The binder covers a mixed surface on a NUDIX hydrolase from Pseudomonadota: two helices, the strands beside them and several loops, with charged side chains scattered among greasy patches. It is a nanobody, touching this surface with all three binding loops (CDR1, CDR2 and CDR3) and part of its framework. Every structure and binding outcome here comes from computation, with no experiment behind it.

Target sequence: MSKNEIDVGQIRRWFDKIDARKGIGQELYLAISQMTPSVNVDLIIKSPDDTSTLLTWRDDQYYGPGWHVPGGVIRFKEKMIERVYKVAITEFNRDLVEVNGPVGFHEMFNHTRDVRGHFVSFVFSVKFNKPPDPSLEVISEPFNGGWCWFDSCPNELIPNQAALKKYL

Starting nanobody: QVQLQESGGGLVQPGGSLRLSCAASGSIFSFIAMGWYRQDPGKGRELVALITNGGGTAYAGSVKGRFTISRDNAKNTVYLEMSSLKPEDTAVYYCNAERRGVGKYTDEFWGQGTQVTVSS

Predicted starting complex, target first:
């Protein structure tokens, strides 16, 4: 057999030992991310008057730095609405008073990189129960984890989220 | 490898109280959130209470005012204080912890579950 041939039987035996509900870790996630699409939710967080959208600044190794529409990867056997609420609480420490969706979906392809190279994202329009943490507001220089309200799409929205501009 | 161990479940009469504990094998500050879910047979798990690294809490509507989530950083333990228990609170309660991974990915960890039964 060629050195490049893959022993699928052994791969199956290793996967049989994995319990995804006990966590698979970042390295295994990265490996899987080059073989199947990641399924996400993305949150279009609207101001109470619907005039602005909240974005977060991320120094993402693969898709940053830049403004991001916040979201999360849907976990194995997790309902997408559950992930919507968990994104709100874990990223912003906020509950949601309005959740509409999915209002759409988007596909993203990185045509030059396979790792984290394919996403299918379900888009939700949401509103926080109260204003986000003012200590994380970006006033001038963006920082990882900071947020800001935008009346229109900023120039520094990460390119792989270009399809989401229509919601901003 | 993270392990979560629940304790404190049992049989209690309606109106009674229980305290659930979830001990983590490592520092709980490494998690962005920890919490409690419960599950009836044949249904999905539902969130009961969540506590974030920053100290924020969230509760299911059915338990607000009766349940309190807290943490003890020195013991790497999260607690659920349950009071005014009702028969409909009968379920297996699971501890959950979530750790940030790359990008929008998070790693999740679950305990084995502890039975709470509210019955006369």

Numbering runs sequentially along each chain, without an antibody scheme. Each round makes replacements in the nanobody and is compared with the working design, the best so far.

## Round 1: Position 33

What comes of changing alanine 33 to valine in CDR1? The complex is predicted to be much more stable, and this becomes the working design. Ala33 only grazes the target's Thr90, whereas valine packs against it. The binder's Leu47 and Leu50 also gain contacts with Glu82 and Lys86 on that helix, though CDR3 loses a little contact. The larger side chain may help seat this whole face.

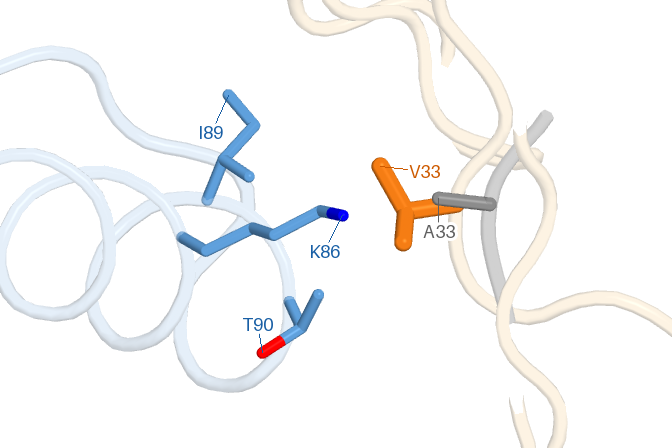
Alanine 33 to valine, with the old side chain in gray, the new in orange, and target Lys86, Ile89 and Thr90 in blue. The close-ups each come from a single predicted structure, whose polar contacts are dashed; the discussion ignores those that don't recur across predictions.

## Round 2: Positions 102 and 108

How does CDR3 take valine 102 to proline together with glutamate 108 to aspartate? The pair is predicted to bind far more weakly. Proline still packs on the target's Gln26 and Leu30, but loses valine's backbone hydrogen bond to Gln26 and its contact with Arg116. Asp108 keeps the salt bridge to target Arg75. Proline's rigidity may distort the loop, but neither replacement is tested alone.

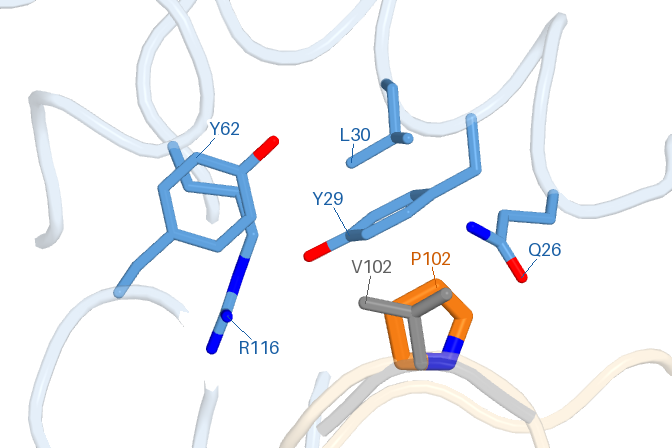
Valine 102 to proline, near target Gln26, Tyr29, Leu30 and Arg116.

## Round 3: Positions 32 and 105

What about isoleucine 32 to glutamine in CDR1, plus tyrosine 105 to phenylalanine in CDR3? The result is inferior by the score. Gln32 still packs on target Thr90, but the binder's Val33 no longer does. The ring at 105 keeps target Tyr29 while trading Val73 and Arg75 for Ile24, Gly25 and Gln26, and its backbone hydrogen bond to Gln26 disappears. Either replacement could be responsible.

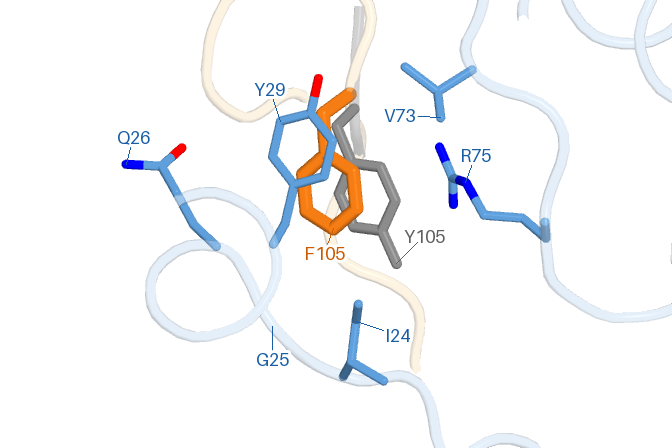
Tyrosine 105 to phenylalanine, with target Gln26, Tyr29, Val73 and Arg75.

## Round 4: Position 101

What does glycine 101 to arginine do in CDR3? It is predicted to diminish binding sharply. Arginine packs on target Gln26, which glycine hardly reaches, but its neighbors lose their holds on the target: Val102 leaves Leu30, and the backbones of Lys104 and Tyr105 stop bonding to Val73 and Gln26. The loop may depend on glycine's small size or flexibility.

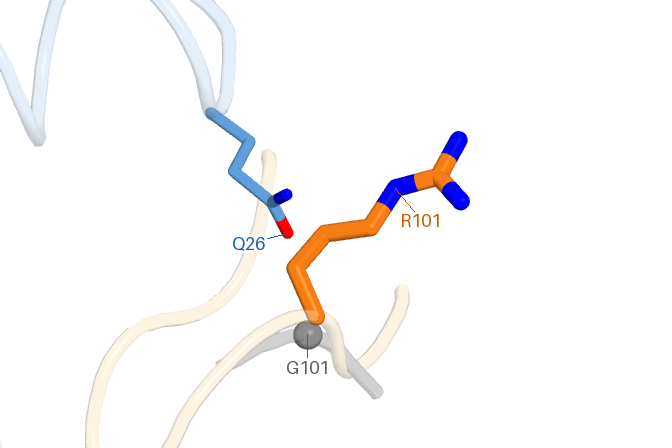
Glycine 101 to arginine, beside target Gln26.

## Round 5: Position 56

Where does glycine 56 to serine in CDR2 land? It scores below the working design. Glycine's backbone hydrogen-bonds to target Asn93; serine instead packs on that residue and bonds to its backbone. The original arrangement may fit better, though the contacts do not clearly explain the drop.

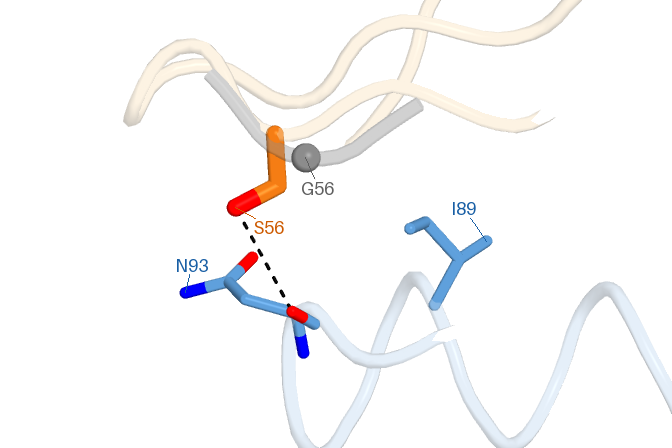
Glycine 56 to serine, near target Ile89 and Asn93.

## Round 6: Position 106

How does threonine 106 to tryptophan fare in CDR3? It is predicted to destabilize the complex. Threonine bonds to target Arg75 through both backbone and side chain. Tryptophan keeps only the backbone bond and packs on Thr90 and Glu91, which apparently does not make up for the lost hydroxyl.

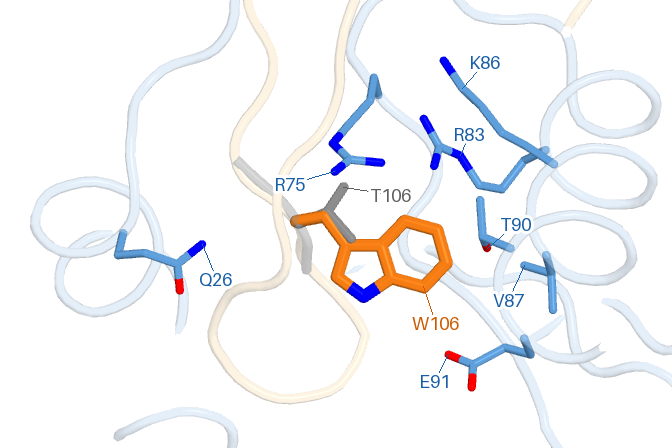
Threonine 106 to tryptophan, with target Arg75, Thr90 and Glu91.

## Round 7: Position 101

What follows from glycine 101 to glutamine? Predicted binding is far weaker. Glutamine packs on target Gly25 and Gln26 and bonds to the latter's backbone, but the binder's Val102 and Tyr105 lose their bonds to Gln26, and Val102 again leaves Leu30. With a neutral residue faring as poorly as arginine, loop shape seems a likelier cause than charge.

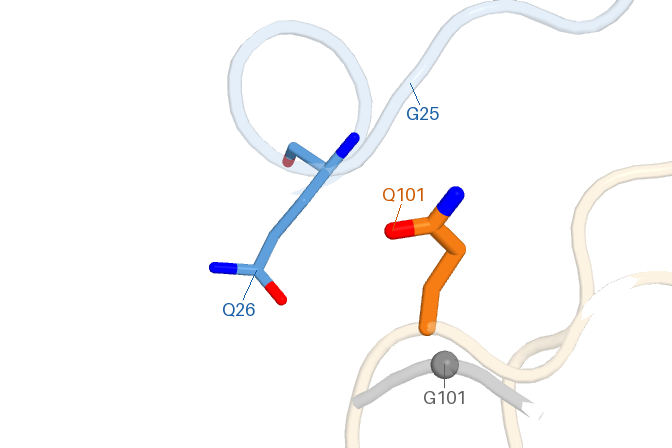
Glycine 101 to glutamine, beside target Gly25 and Gln26.

## Round 8: Position 98

What is the effect of glutamate 98 to tryptophan in CDR3? The design is far inferior by the score. Glutamate forms salt bridges with the target's Arg83 and Lys86, while the tryptophan version cannot be placed with confidence. A bulky, neutral ring is probably a poor partner for this positive patch.

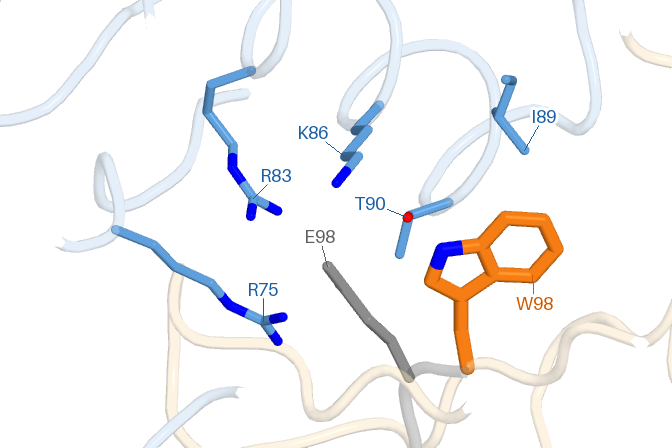
Glutamate 98 to tryptophan, near target Arg75, Arg83 and Lys86.

## Round 9: Position 103

Does glycine 103 to leucine in CDR3 change the prediction? Hardly, and the working design stays. Glycine just brushes target Arg116, while leucine packs on Gln26, Leu30 and Tyr62. The binder's Val102 meanwhile gives up Gln26, Leu30 and Arg116, so the gains and losses may cancel.

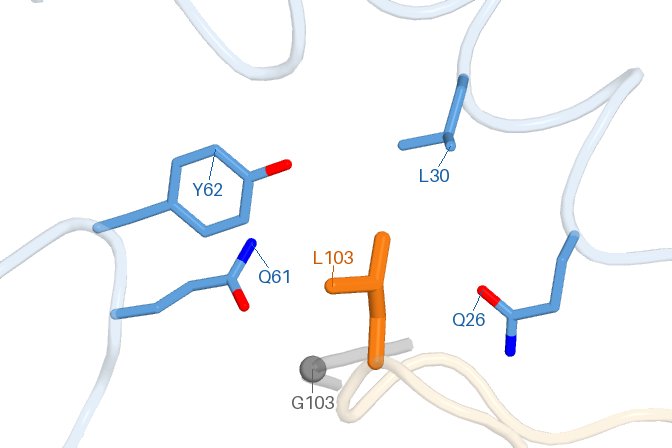
Leucine replacing glycine 103, with the old binder laid onto the new pose, near target Gln26, Leu30 and Tyr62.

## Round 10: Position 104

How does lysine 104 to arginine in CDR3 compare? It is predicted to bind more tightly and is carried forward. Both residues form a salt bridge with target Asp42, bond to the backbones of Val69 and Val73, and pack on Gly71 and Gly72. The unchanged contacts leave the gain unexplained.

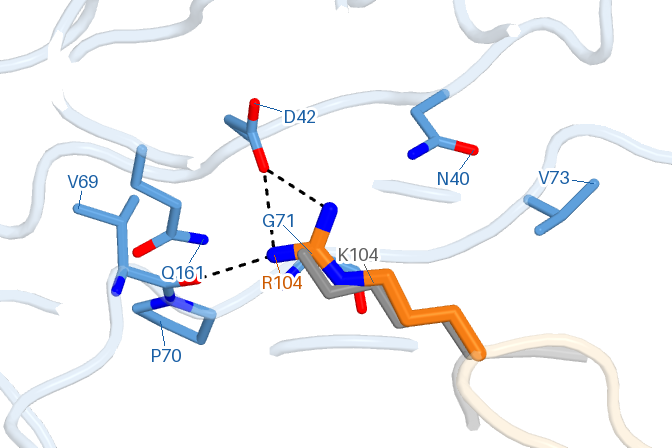
Lysine 104 to arginine, with target Asp42, Val69, Gly71 and Val73.

## Round 11: Position 106

What happens with threonine 106 to arginine? The variant scores below the working design. Arginine gains a salt bridge with target Glu91 but, like tryptophan, loses the side-chain bond to Arg75. The binder's Tyr105 also loses its bond to Gln26. Both results suggest that a small hydroxyl-bearing residue suits this spot.

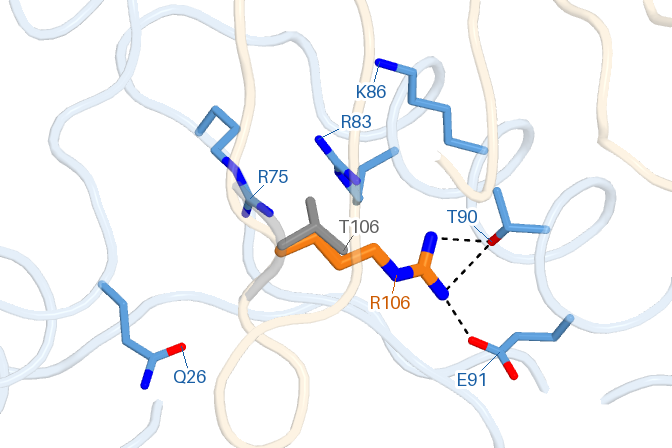
Threonine 106 to arginine, near target Arg75 and Glu91.

## Round 12: Positions 57 and 98

What do threonine 57 to glutamine in CDR2 and glutamate 98 to leucine do together? They are predicted to destabilize the complex greatly. No reliable binding arrangement emerges. Thr57 has only glancing contact with target Ile89 and Asp95, so the loss of Glu98's salt bridges is the likelier cause, in line with round 8, though the two effects are not separated.

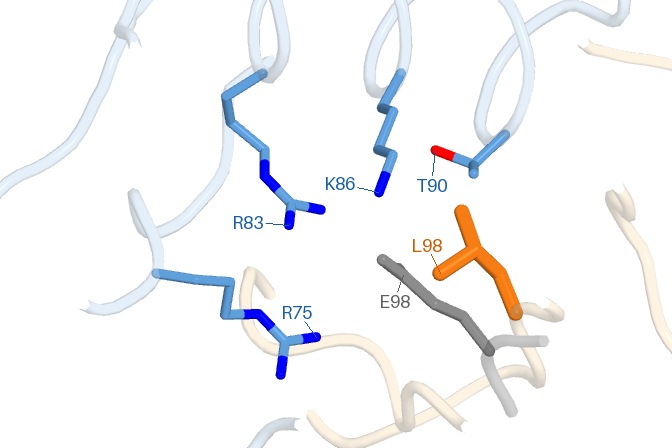
Glutamate 98 to leucine, near target Arg83 and Lys86.

## Round 13: Position 100

Does arginine 100 to lysine in CDR3 matter? The two versions score about level, so arginine remains. Arg100 forms a salt bridge with target Glu91, while lysine makes no lasting contact with the target. That bridge seems to contribute little.

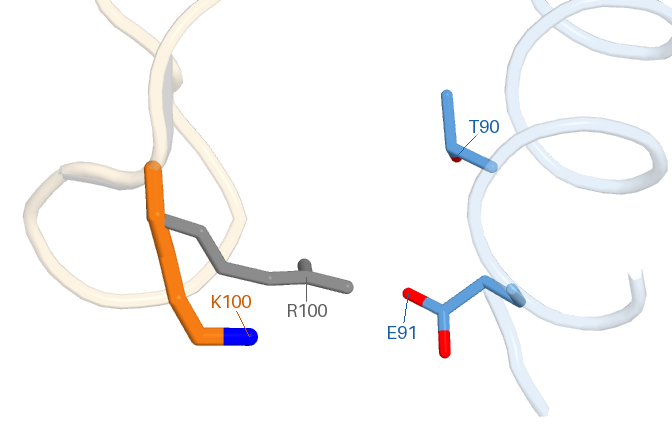
Arginine 100 to lysine, beside target Thr90 and Glu91.

## Round 14: Positions 52 and 58

How does CDR2 respond to threonine 52 to alanine with alanine 58 to serine? The pair is predicted to boost binding and joins the working design. Ala52 keeps packing on target Ile89 and swaps threonine's hydrogen bond to Asn93 for packing, while the binder's Gly55 gains a backbone bond to Asn93. Ser58 adds a hydrogen bond to target Asp95, although Arg104 loses its bond to Val73. This round alone cannot divide the credit.

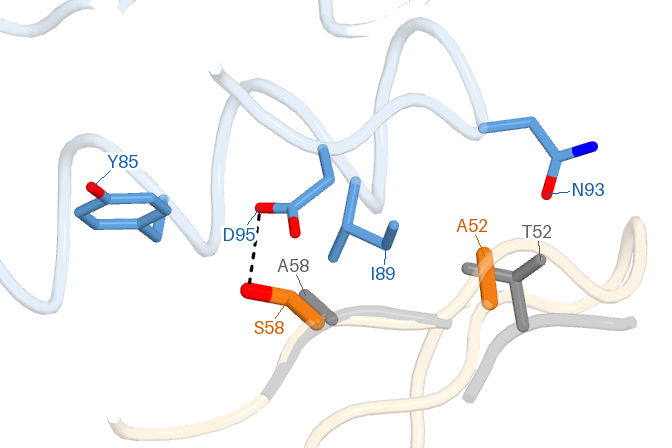
Threonine 52 to alanine and alanine 58 to serine, with target Ile89, Asn93 and Asp95.

## Round 15: Position 104

What comes of arginine 104 to isoleucine? Predicted binding is essentially unchanged, and arginine is kept. Isoleucine loses the links to target Asp42 and Val69 but packs on Gly71, Gly72 and Val73. Positive charge therefore seems optional, perhaps because nonpolar packing can stand in for it.

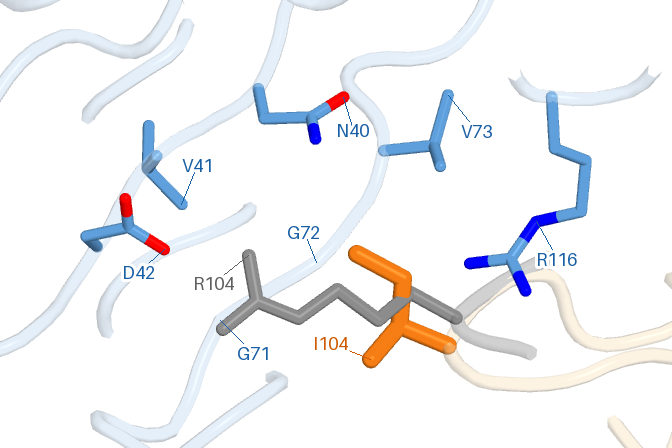
Arginine 104 to isoleucine, with target Asp42, Gly71, Gly72 and Val73.

## Round 16: Position 103

How does glycine 103 to tyrosine score? It comes out about even and is not adopted. Tyrosine packs on target Arg58 and His68, and its backbone bonds to Arg116. As with leucine, the binder's Val102 loses Gln26 and Leu30, so bulk here appears to redistribute contacts without net benefit.

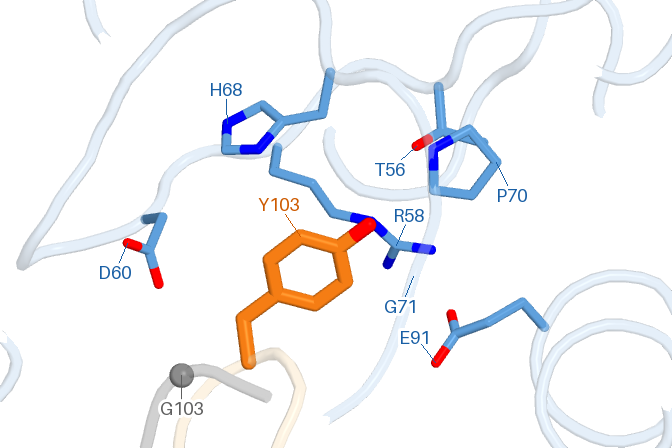
Glycine 103 to tyrosine, near target Arg58 and His68.

## Round 17: Position 58

What does returning serine 58 to alanine do? It makes little difference to the score, and serine stays. Alanine still packs on target Asp95 without the hydrogen bond. This points to Ala52 as the main source of the gain in round 14, perhaps because its smaller side chain lets CDR2 settle against target Asn93.

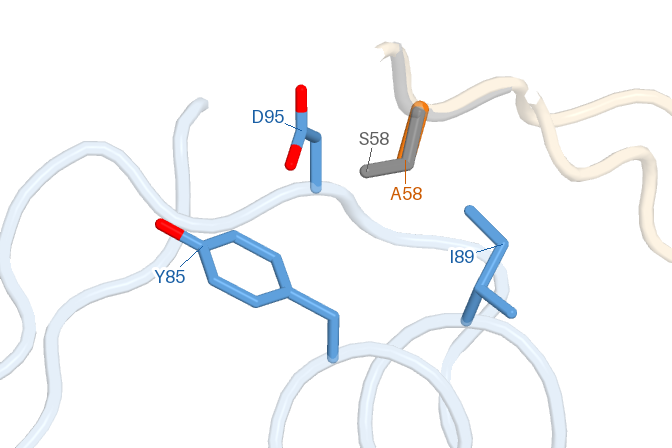
Serine 58 to alanine, with target Tyr85, Ile89 and Asp95.

## What this target wants

The best design carries Val33, Ala52, Ser58 and Arg104. It is predicted to bind much more tightly than the start, with a confidently modelled interface.

Final nanobody: QVQLQESGGGLVQPGGSLRLSCAASGSIFSFIVMGWYRQDPGKGRELVALIANGGGTSYAGSVKGRFTISRDNAKNTVYLEMSSLKPEDTAVYYCNAERRGVGRYTDEFWGQGTQVTVSS

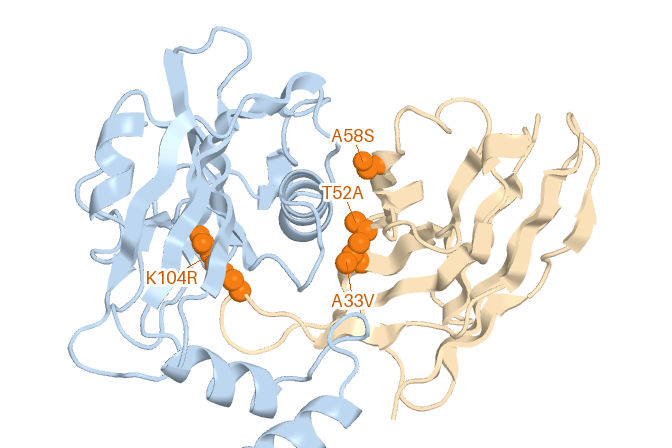
The final complex, with the target in pale blue, the binder in pale orange and the replaced side chains as orange spheres.

Along the target helix from Glu82 to Glu91, the predictions favor an acidic residue at binder position 98, facing Arg83 and Lys86, with nonpolar packing from the binder's Ile32, Leu47 and Leu50. Valine is preferred to alanine at 33, possibly for an indirect reason, since it is not among the final design's main contacts. Near target Asn93 they favor a compact CDR2, with alanine at 52 and glycine at 56.

In CDR3, they favor glycine at 101, keeping Val102 and Tyr105 against the target's Gln26 helix, and the small, polar Thr106 bonded to target Arg75. Position 104 packs on target Gly71 and Gly72, where arginine scores above lysine and isoleucine about matches arginine. Positions 58, 100 and 103 tolerate the alternatives tried.

The predictions argue against removing the charge at 98, adding a long side chain at 101 or putting bulk at 106. A new contact tends to be a poor trade when it costs CDR3 its existing hydrogen bonds to target Gln26 or Arg75.